Scientist: How does the starting nanobody sit on its target, a cyclin family protein from Nitrosopumilus sp.?

The target is MDSSLLNYYGRLREGLALSDLTMNHAILIHEKVLNSKFRNGFDPFVLASSCVYIASRYRDTPRTLKQVSTIGGIPRKDIARCYRLLRKNSIEIGIVLPDSYNSDPDLKDWR

The nanobody is QVQLQESGGGLVQAGGSLRLSCAASGRTSSINAMGWFRQAPGKEREFVAAVFLSSGATYNADSVKGRFTISRDNAKNTVSLQMNSLKPEDTAVYYCAASESSANILEDQDYWGQGTQVTVSS

The two are predicted to dock like this:
């Protein structure tokens, strides 16, 4: 993981006011994806945005796709597509997506 | 609708270099990722390299890392693949691909070119 990606995670943390616990969880999800057979082909910044989105929704401080997109500069459609790919392969990656995704209006078409 | 046209293929001796280009035309504003795949006879099509237009990031398959470089040309809607230190195993038809999504180029390819032959002789 190069310094530009680490700086990008820092931008998301600061702009979304995320706790260390949320950030560490996002990075853990990111590492699980990179250690799986589904590691190839991702835009690393889209993947980072999706991991932050997922982690924020595990806590009592959920963020919307719009909030993550606004701070990170990645279109909501690309974050949502990445989220769906992670959900599709979640068992083999070893991640669990949070139930709170139904409360995000940007994800209402995902069920 | 988007059309992709490859150019730059040909015959080259092992150790040599080639540069492929892919020009996109049509409704190109919808393209968010472009890349290269290749297919040798009797083998499945495999990923080579991609550039993600939202982030500017590039990604190479392990088999070509350090030898191939994907880049966007100054010309609008064109990407290039610089192939150095070519080996006979690089012989294949090379296809340009494009996606309307920049999430994962291996999962999403919406448009394909017709391919250009690269032959590397020993």
């Amino acid at each position: 993981m190069d310094s530009s990606l680490l700086n990008y995670y820092g931008r998301l943390r600061e702009g979304l006011a995320l706790s260390d616990l949320t950030m560490n969880h996002a990075i853990l999800i990111h590492e699980k994806v990179l250690n799986s057979k589904f590691r190839n082909g991702f835009d690393p910044f889209v993947l980072a945005s999706s991991c932050v989105y997922i982690a924020s929704r595990y806590r009592d401080t959920p963020r919307t796709l719009k909030q993550v997109s606004t701070i990170g500069g990645i279109p909501r459609k690309d974050i949502a597509r990445c989220y769906r790919l992670l959900r599709k392969n979640s068992i083999e990656i070893g991640i669990v997506l949070p139930d709170s995704y139904n409360s995000d209006p940007d994800l209402k078409d995902w069920r | 609708q988007v059309q992709l046209q490859e150019s730059g293929g040909g015959l080259v001796q092992a150790g040599g270099s080639l540069r492929l280009s892919c020009a996109a035309s049509g409704r190109t504003s919808s393209i968010n990722a472009m890349g290269w795949f290749r297919q040798a006879p009797g083998k499945e099509r495999e990923f080579v390299a991609a550039v993600f237009l939202s982030s500017g990031a590039t990604y190479n398959a392990d088999s070509v890392k350090g030898r191939f470089t994907i880049s966007r040309d100054n010309a609008k809607n064109t990407v290039s693949l610089q192939m150095n230190s070519l080996k006979p195993e690089d012989t294949a038809v090379y296809y340009c691909a494009a996606s309307e999504s920049s999430a994962n180029i291996l999962e999403d390819q919406d448009y394909w070119g017709q391919g250009t032959q690269v032959t590397v002789s020993s």

Colleague: These structures and outcomes are predictions and may not match real binding. Numbering each chain sequentially, the binder's CDR2 and CDR3 meet the target's N40–D43 loop and neighboring helices. Binder S55 hydrogen-bonds to target D43, binder A103 and I105 pair backbones with that loop, and binder D108 forms a salt bridge with target R81.

Scientist: With that as the reference, is the S54R, E107G mutant worth synthesizing for tighter binding?

Colleague: No, predicted binding is far worse. In the reference, binder S54 grazes target P75 and D78, while binder E107 rests against target L85. The mutant has no reliable placement, and either swap could be responsible.

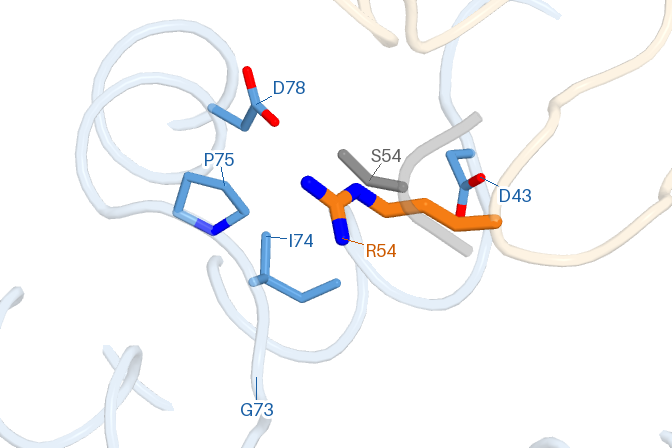
S54R near target D43, P75 and D78, with the old side chain gray, the new one orange and target residues blue. Each close-up shows one of several predicted models, with close polar atoms joined by dashes; only those that persist from model to model count as bonds in the text.

Scientist: Can I order S102A with N104V without worrying about losing binding?

Colleague: No, expect a steep drop. Both swaps remove CDR3 side chains that hydrogen-bond, S102 to target D78 and N104 to the backbone of target N40. That may be why no convincing pose emerges.

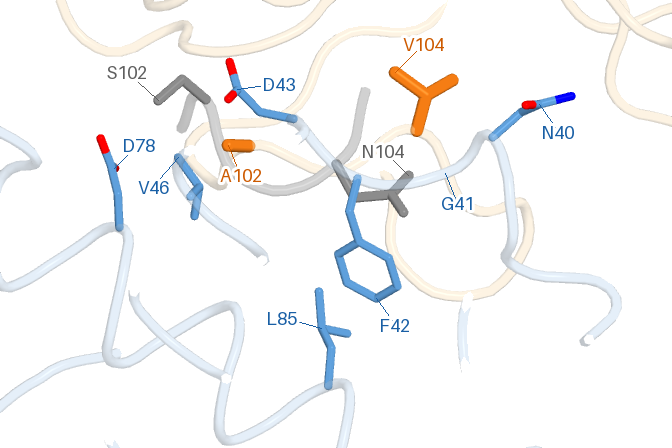
S102A and N104V near target N40, G41 and D78.

Scientist: If we make L106W and D108E, do we lose affinity?

Colleague: Yes, predicted affinity falls sharply, and the pose becomes uncertain. Tryptophan may crowd target N40 and G41, where leucine sits, or the longer glutamate may misalign the salt bridge to target R81.

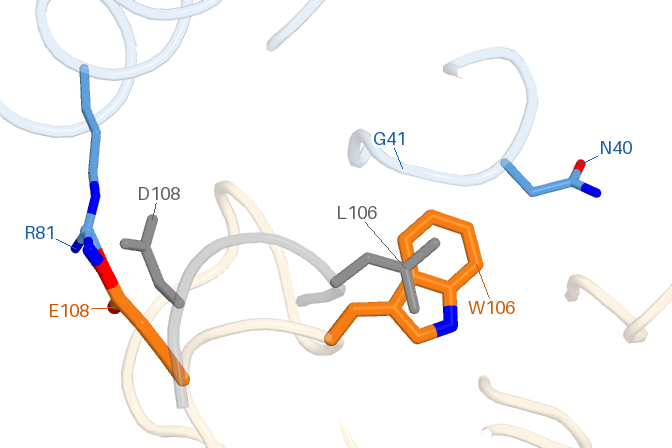
L106W and D108E near target N40, G41 and R81.

Scientist: How would binding shift with A103I and N104I?

Colleague: It is predicted to strengthen, so this becomes the reference. Binder A103 touches target R81 and C82; isoleucine reaches F42, R81 and L85, plausibly covering more nonpolar surface. The pose shifts, several hydrogen bonds go, and binder I104 takes over from I105 in pairing backbones with target G41. The swaps share the credit.

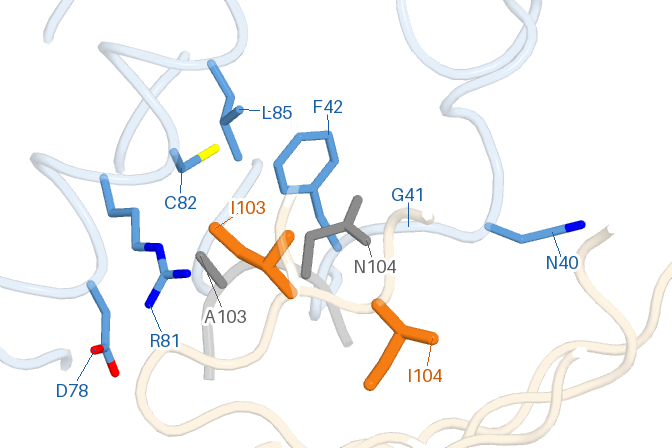
A103I and N104I near target G41, F42, R81 and L85.

Scientist: Should Y59R be avoided?

Colleague: No, it boosts predicted binding and joins the reference. Both side chains at this CDR2 position lie against target N40, and binder K65 now approaches the similarly charged target R39, so the contacts don't explain the gain.

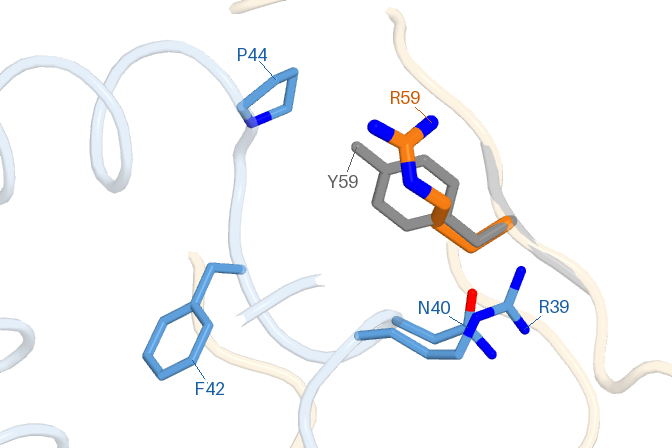
Y59R near target R39 and N40.

Scientist: Is D108P worth making?

Colleague: No, it is expected to bind far worse, with no dependable pose. Binder D108 bridges to target R81 and touches L85. Proline removes the charge and constrains the backbone, and either could matter.

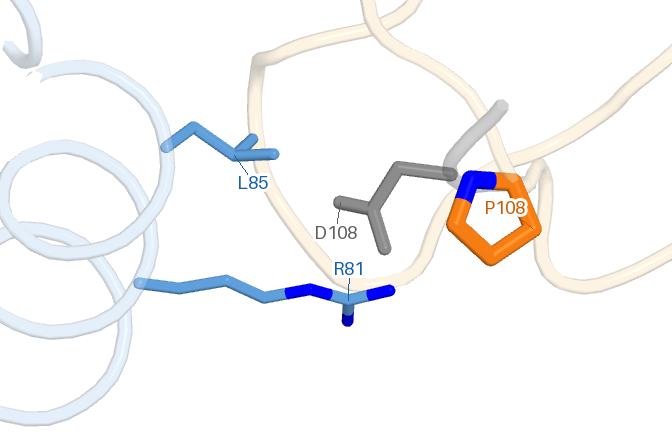
D108P laid onto the earlier design's pose, near target R81 and L85.

Scientist: Can I safely order E100D?

Colleague: Yes, predicted binding holds about steady, though the reference keeps E100. Both acids hydrogen-bond to target K77 through their backbone, which may explain why shortening the side chain matters little.

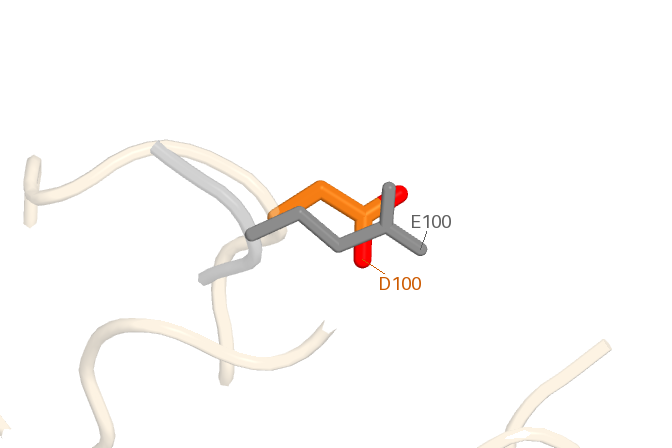
E100D, with no target residue close enough to draw.

Scientist: Do S54R and I104N cost us affinity?

Colleague: Yes, a great deal in the prediction. Binder S54 only brushes target D43, whereas arginine touches P75 and forms a salt bridge with D78. But binder N104 cedes the backbone bond with target G41 to I105, and binder E100 loses target K77. A new salt bridge apparently needn't improve the whole interface.

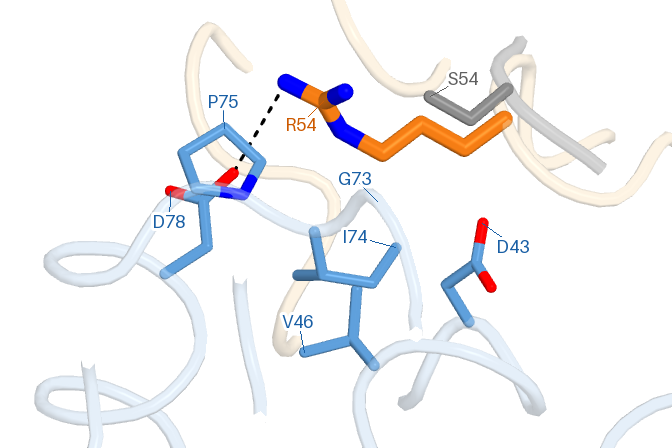
S54R near target D43, P75 and D78.

Scientist: What would N32G with S101R do to binding?

Colleague: It should strengthen it, according to the prediction, and both enter the reference. In CDR1, N32 skims target D78, while glycine makes no lasting contact. Binder S101 hydrogen-bonds to target R81; arginine instead lies along D78 and R81, although binder D110 loses its salt bridge to R81. The broader packing may help, but neither swap is isolated.

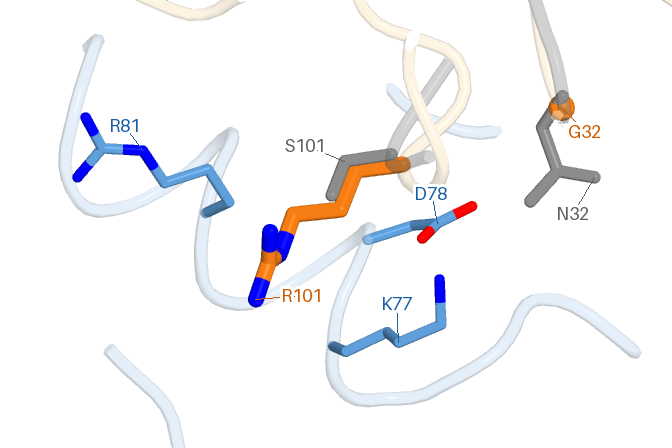
S101R and N32G near target K77, D78 and R81.

Scientist: Should I steer clear of R59I with E100Y?

Colleague: Yes, predicted binding drops heavily, leaving no credible pose. Binder R59 contacts target N40, and binder E100's backbone bonds to target K77. Replacing charged side chains with more hydrophobic ones may suit these polar surroundings poorly.

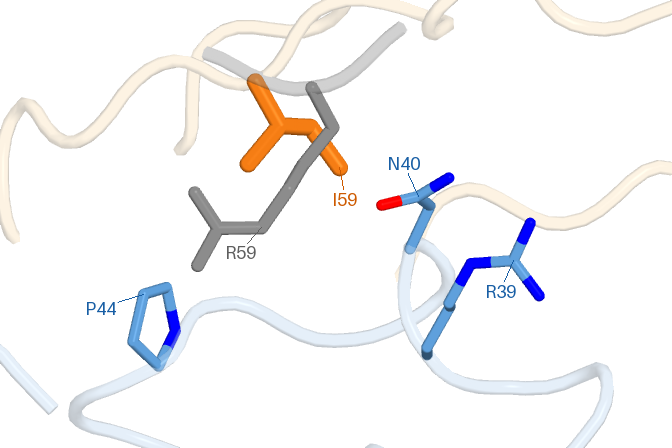
R59I near target R39, N40 and P44.

Scientist: Does S54D with D108L merit synthesis?

Colleague: No, expected binding is much weaker and the placement uncertain. Aspartate replaces a serine beside the target's acidic D43, which could repel it, and leucine cannot keep D108's salt bridge to target R81.

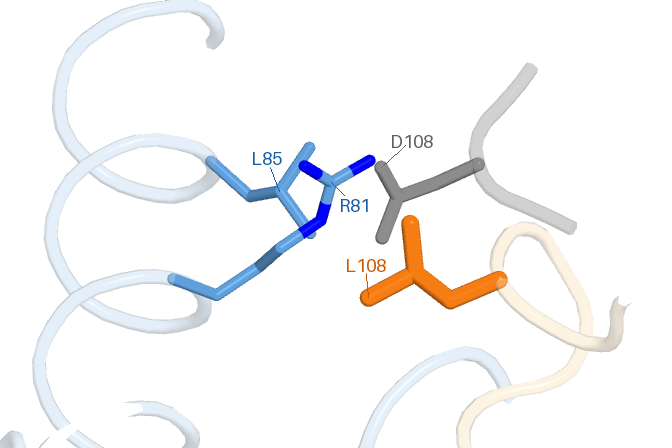
D108L near target R81 and L85.

Scientist: Can I order R59Y with I104S and count on keeping binding?

Colleague: No, a large loss is predicted, without a trustworthy pose. Tyrosine undoes the earlier gain beside target N40. Serine could in principle keep I104's backbone bond to target G41, but might support the CDR3 shape less well.

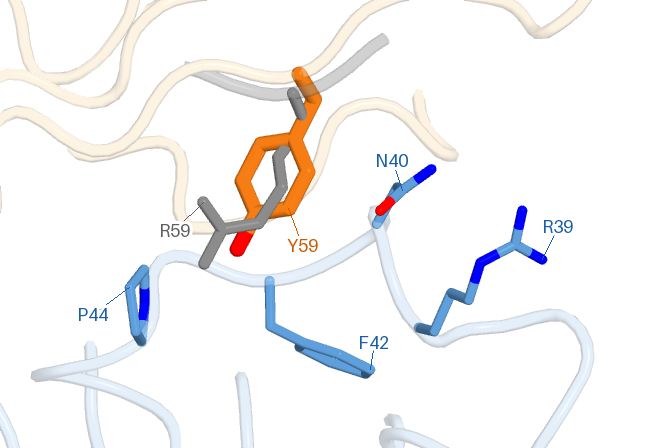
R59Y near target R39, N40 and P44.

Scientist: Would we lose affinity with S55A and S102K?

Colleague: Yes, modelled affinity plunges, and no clear pose remains. Binder S55 hydrogen-bonds to target D43, and binder S102 to target D43 and D78. Alanine lacks the hydroxyl, and lysine may be too large despite its complementary charge.

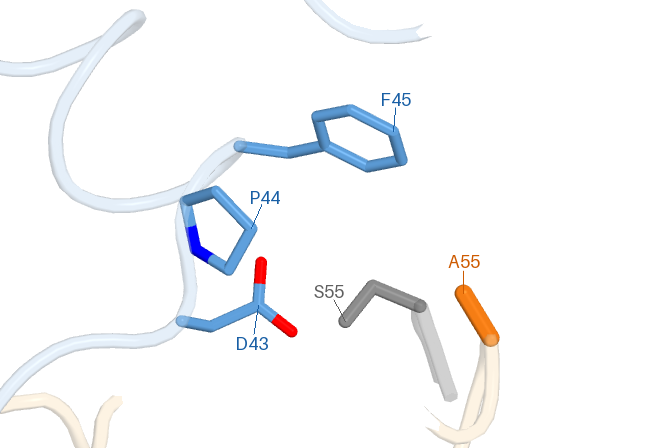
S55A laid onto the earlier design's pose, near target D43, P44 and F45.

Scientist: How would binding respond to Q109M?

Colleague: It is expected to strengthen, making this the reference. Neither residue touches the target consistently, but binder R101 and S102 gain hydrogen bonds involving target K77 and D78 respectively. The effect may come indirectly through CDR3's shape.

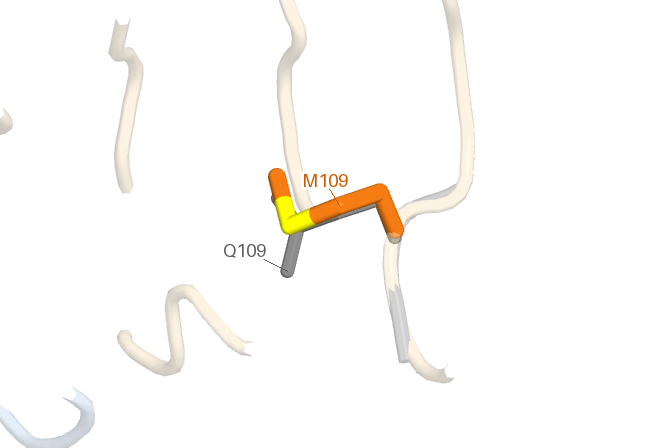
Q109M, with no target residue near enough to draw.

Scientist: Is S55D with I105F one to avoid?

Colleague: Yes, computed binding falls a long way, with no settled pose. Aspartate puts a negative charge where serine bonds to target D43, and phenylalanine may overfill I105's place against target G41 and F42.

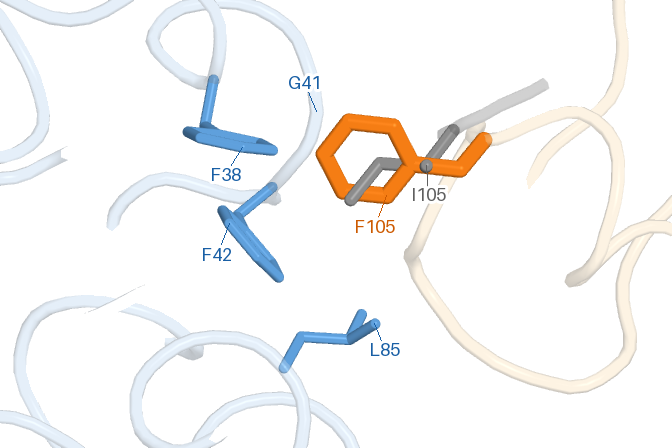
I105F near target F38, G41 and F42.

Scientist: Is S102T with I104T worth synthesizing?

Colleague: No, it is predicted to bind far worse and cannot be placed reliably. In the reference, these positions pair backbones with target D43 and G41 respectively. Threonine's branch may crowd position 102, or its polarity may suit 104 poorly.

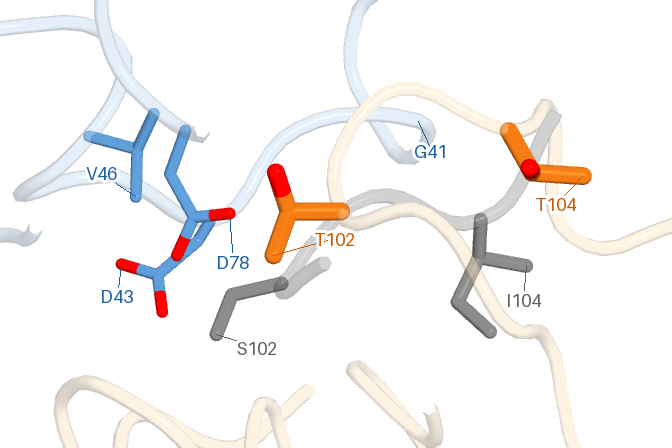
S102T and I104T near target G41, D43 and D78.

Scientist: Can I order S102G with I104F without risking binding?

Colleague: Yes, predicted binding improves, and both carry forward. Binder G102 keeps serine's backbone bonds to target D43 and D78, F104 keeps isoleucine's to target G41, and the backbones of binder S54 and S55 now bond to target D43. Glycine may allow a closer fit, though the swaps' contributions can't be separated.

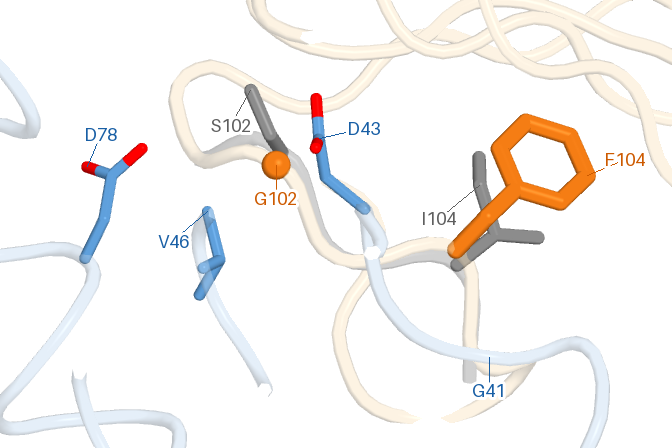
S102G and I104F near target G41, D43 and D78.

Scientist: Which design is best overall?

Colleague: That one, with a confident modelled interface and far better predicted binding than the start. It carries N32G, Y59R, S101R, S102G, A103I, N104F and Q109M.

Its sequence is QVQLQESGGGLVQAGGSLRLSCAASGRTSSIGAMGWFRQAPGKEREFVAAVFLSSGATRNADSVKGRFTISRDNAKNTVSLQMNSLKPEDTAVYYCAASERGIFILEDMDYWGQGTQVTVSS

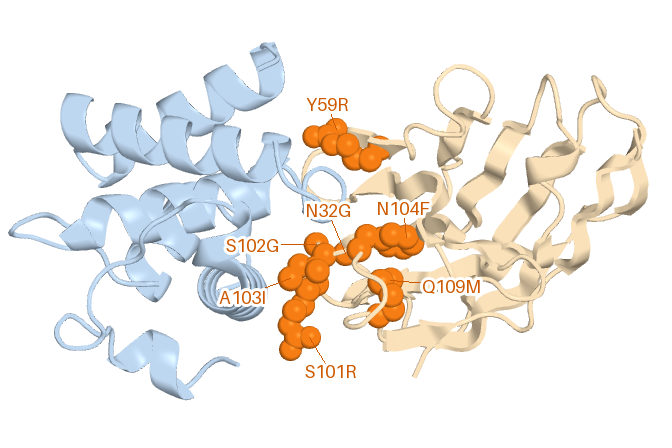
The final complex, with the target pale blue, the binder pale orange and side chains that differ from the start as orange spheres.

Scientist: So what does this target want from a binder?

Colleague: The predictions favor a CDR3 that pairs backbones with target G41 and D43, with a tiny residue at binder 102 and large hydrophobic ones at 103 and 104. Binder I103 covers target F42, C82 and L85, with I105 packing nearby. They also favor arginine at binder 101 along target D78 and R81, and aspartate at 108 bridging to R81. In CDR2, they favor F52 against the target loop, serines at 54 and 55 beside target D43, and arginine at 59 against target N40.

They disfavor replacing binder D108, putting charges at 54 or 55, anything bulkier than serine at 102, and small polar residues at 104. Apart from D108P, those warnings come from paired swaps, so blame for any single position remains uncertain.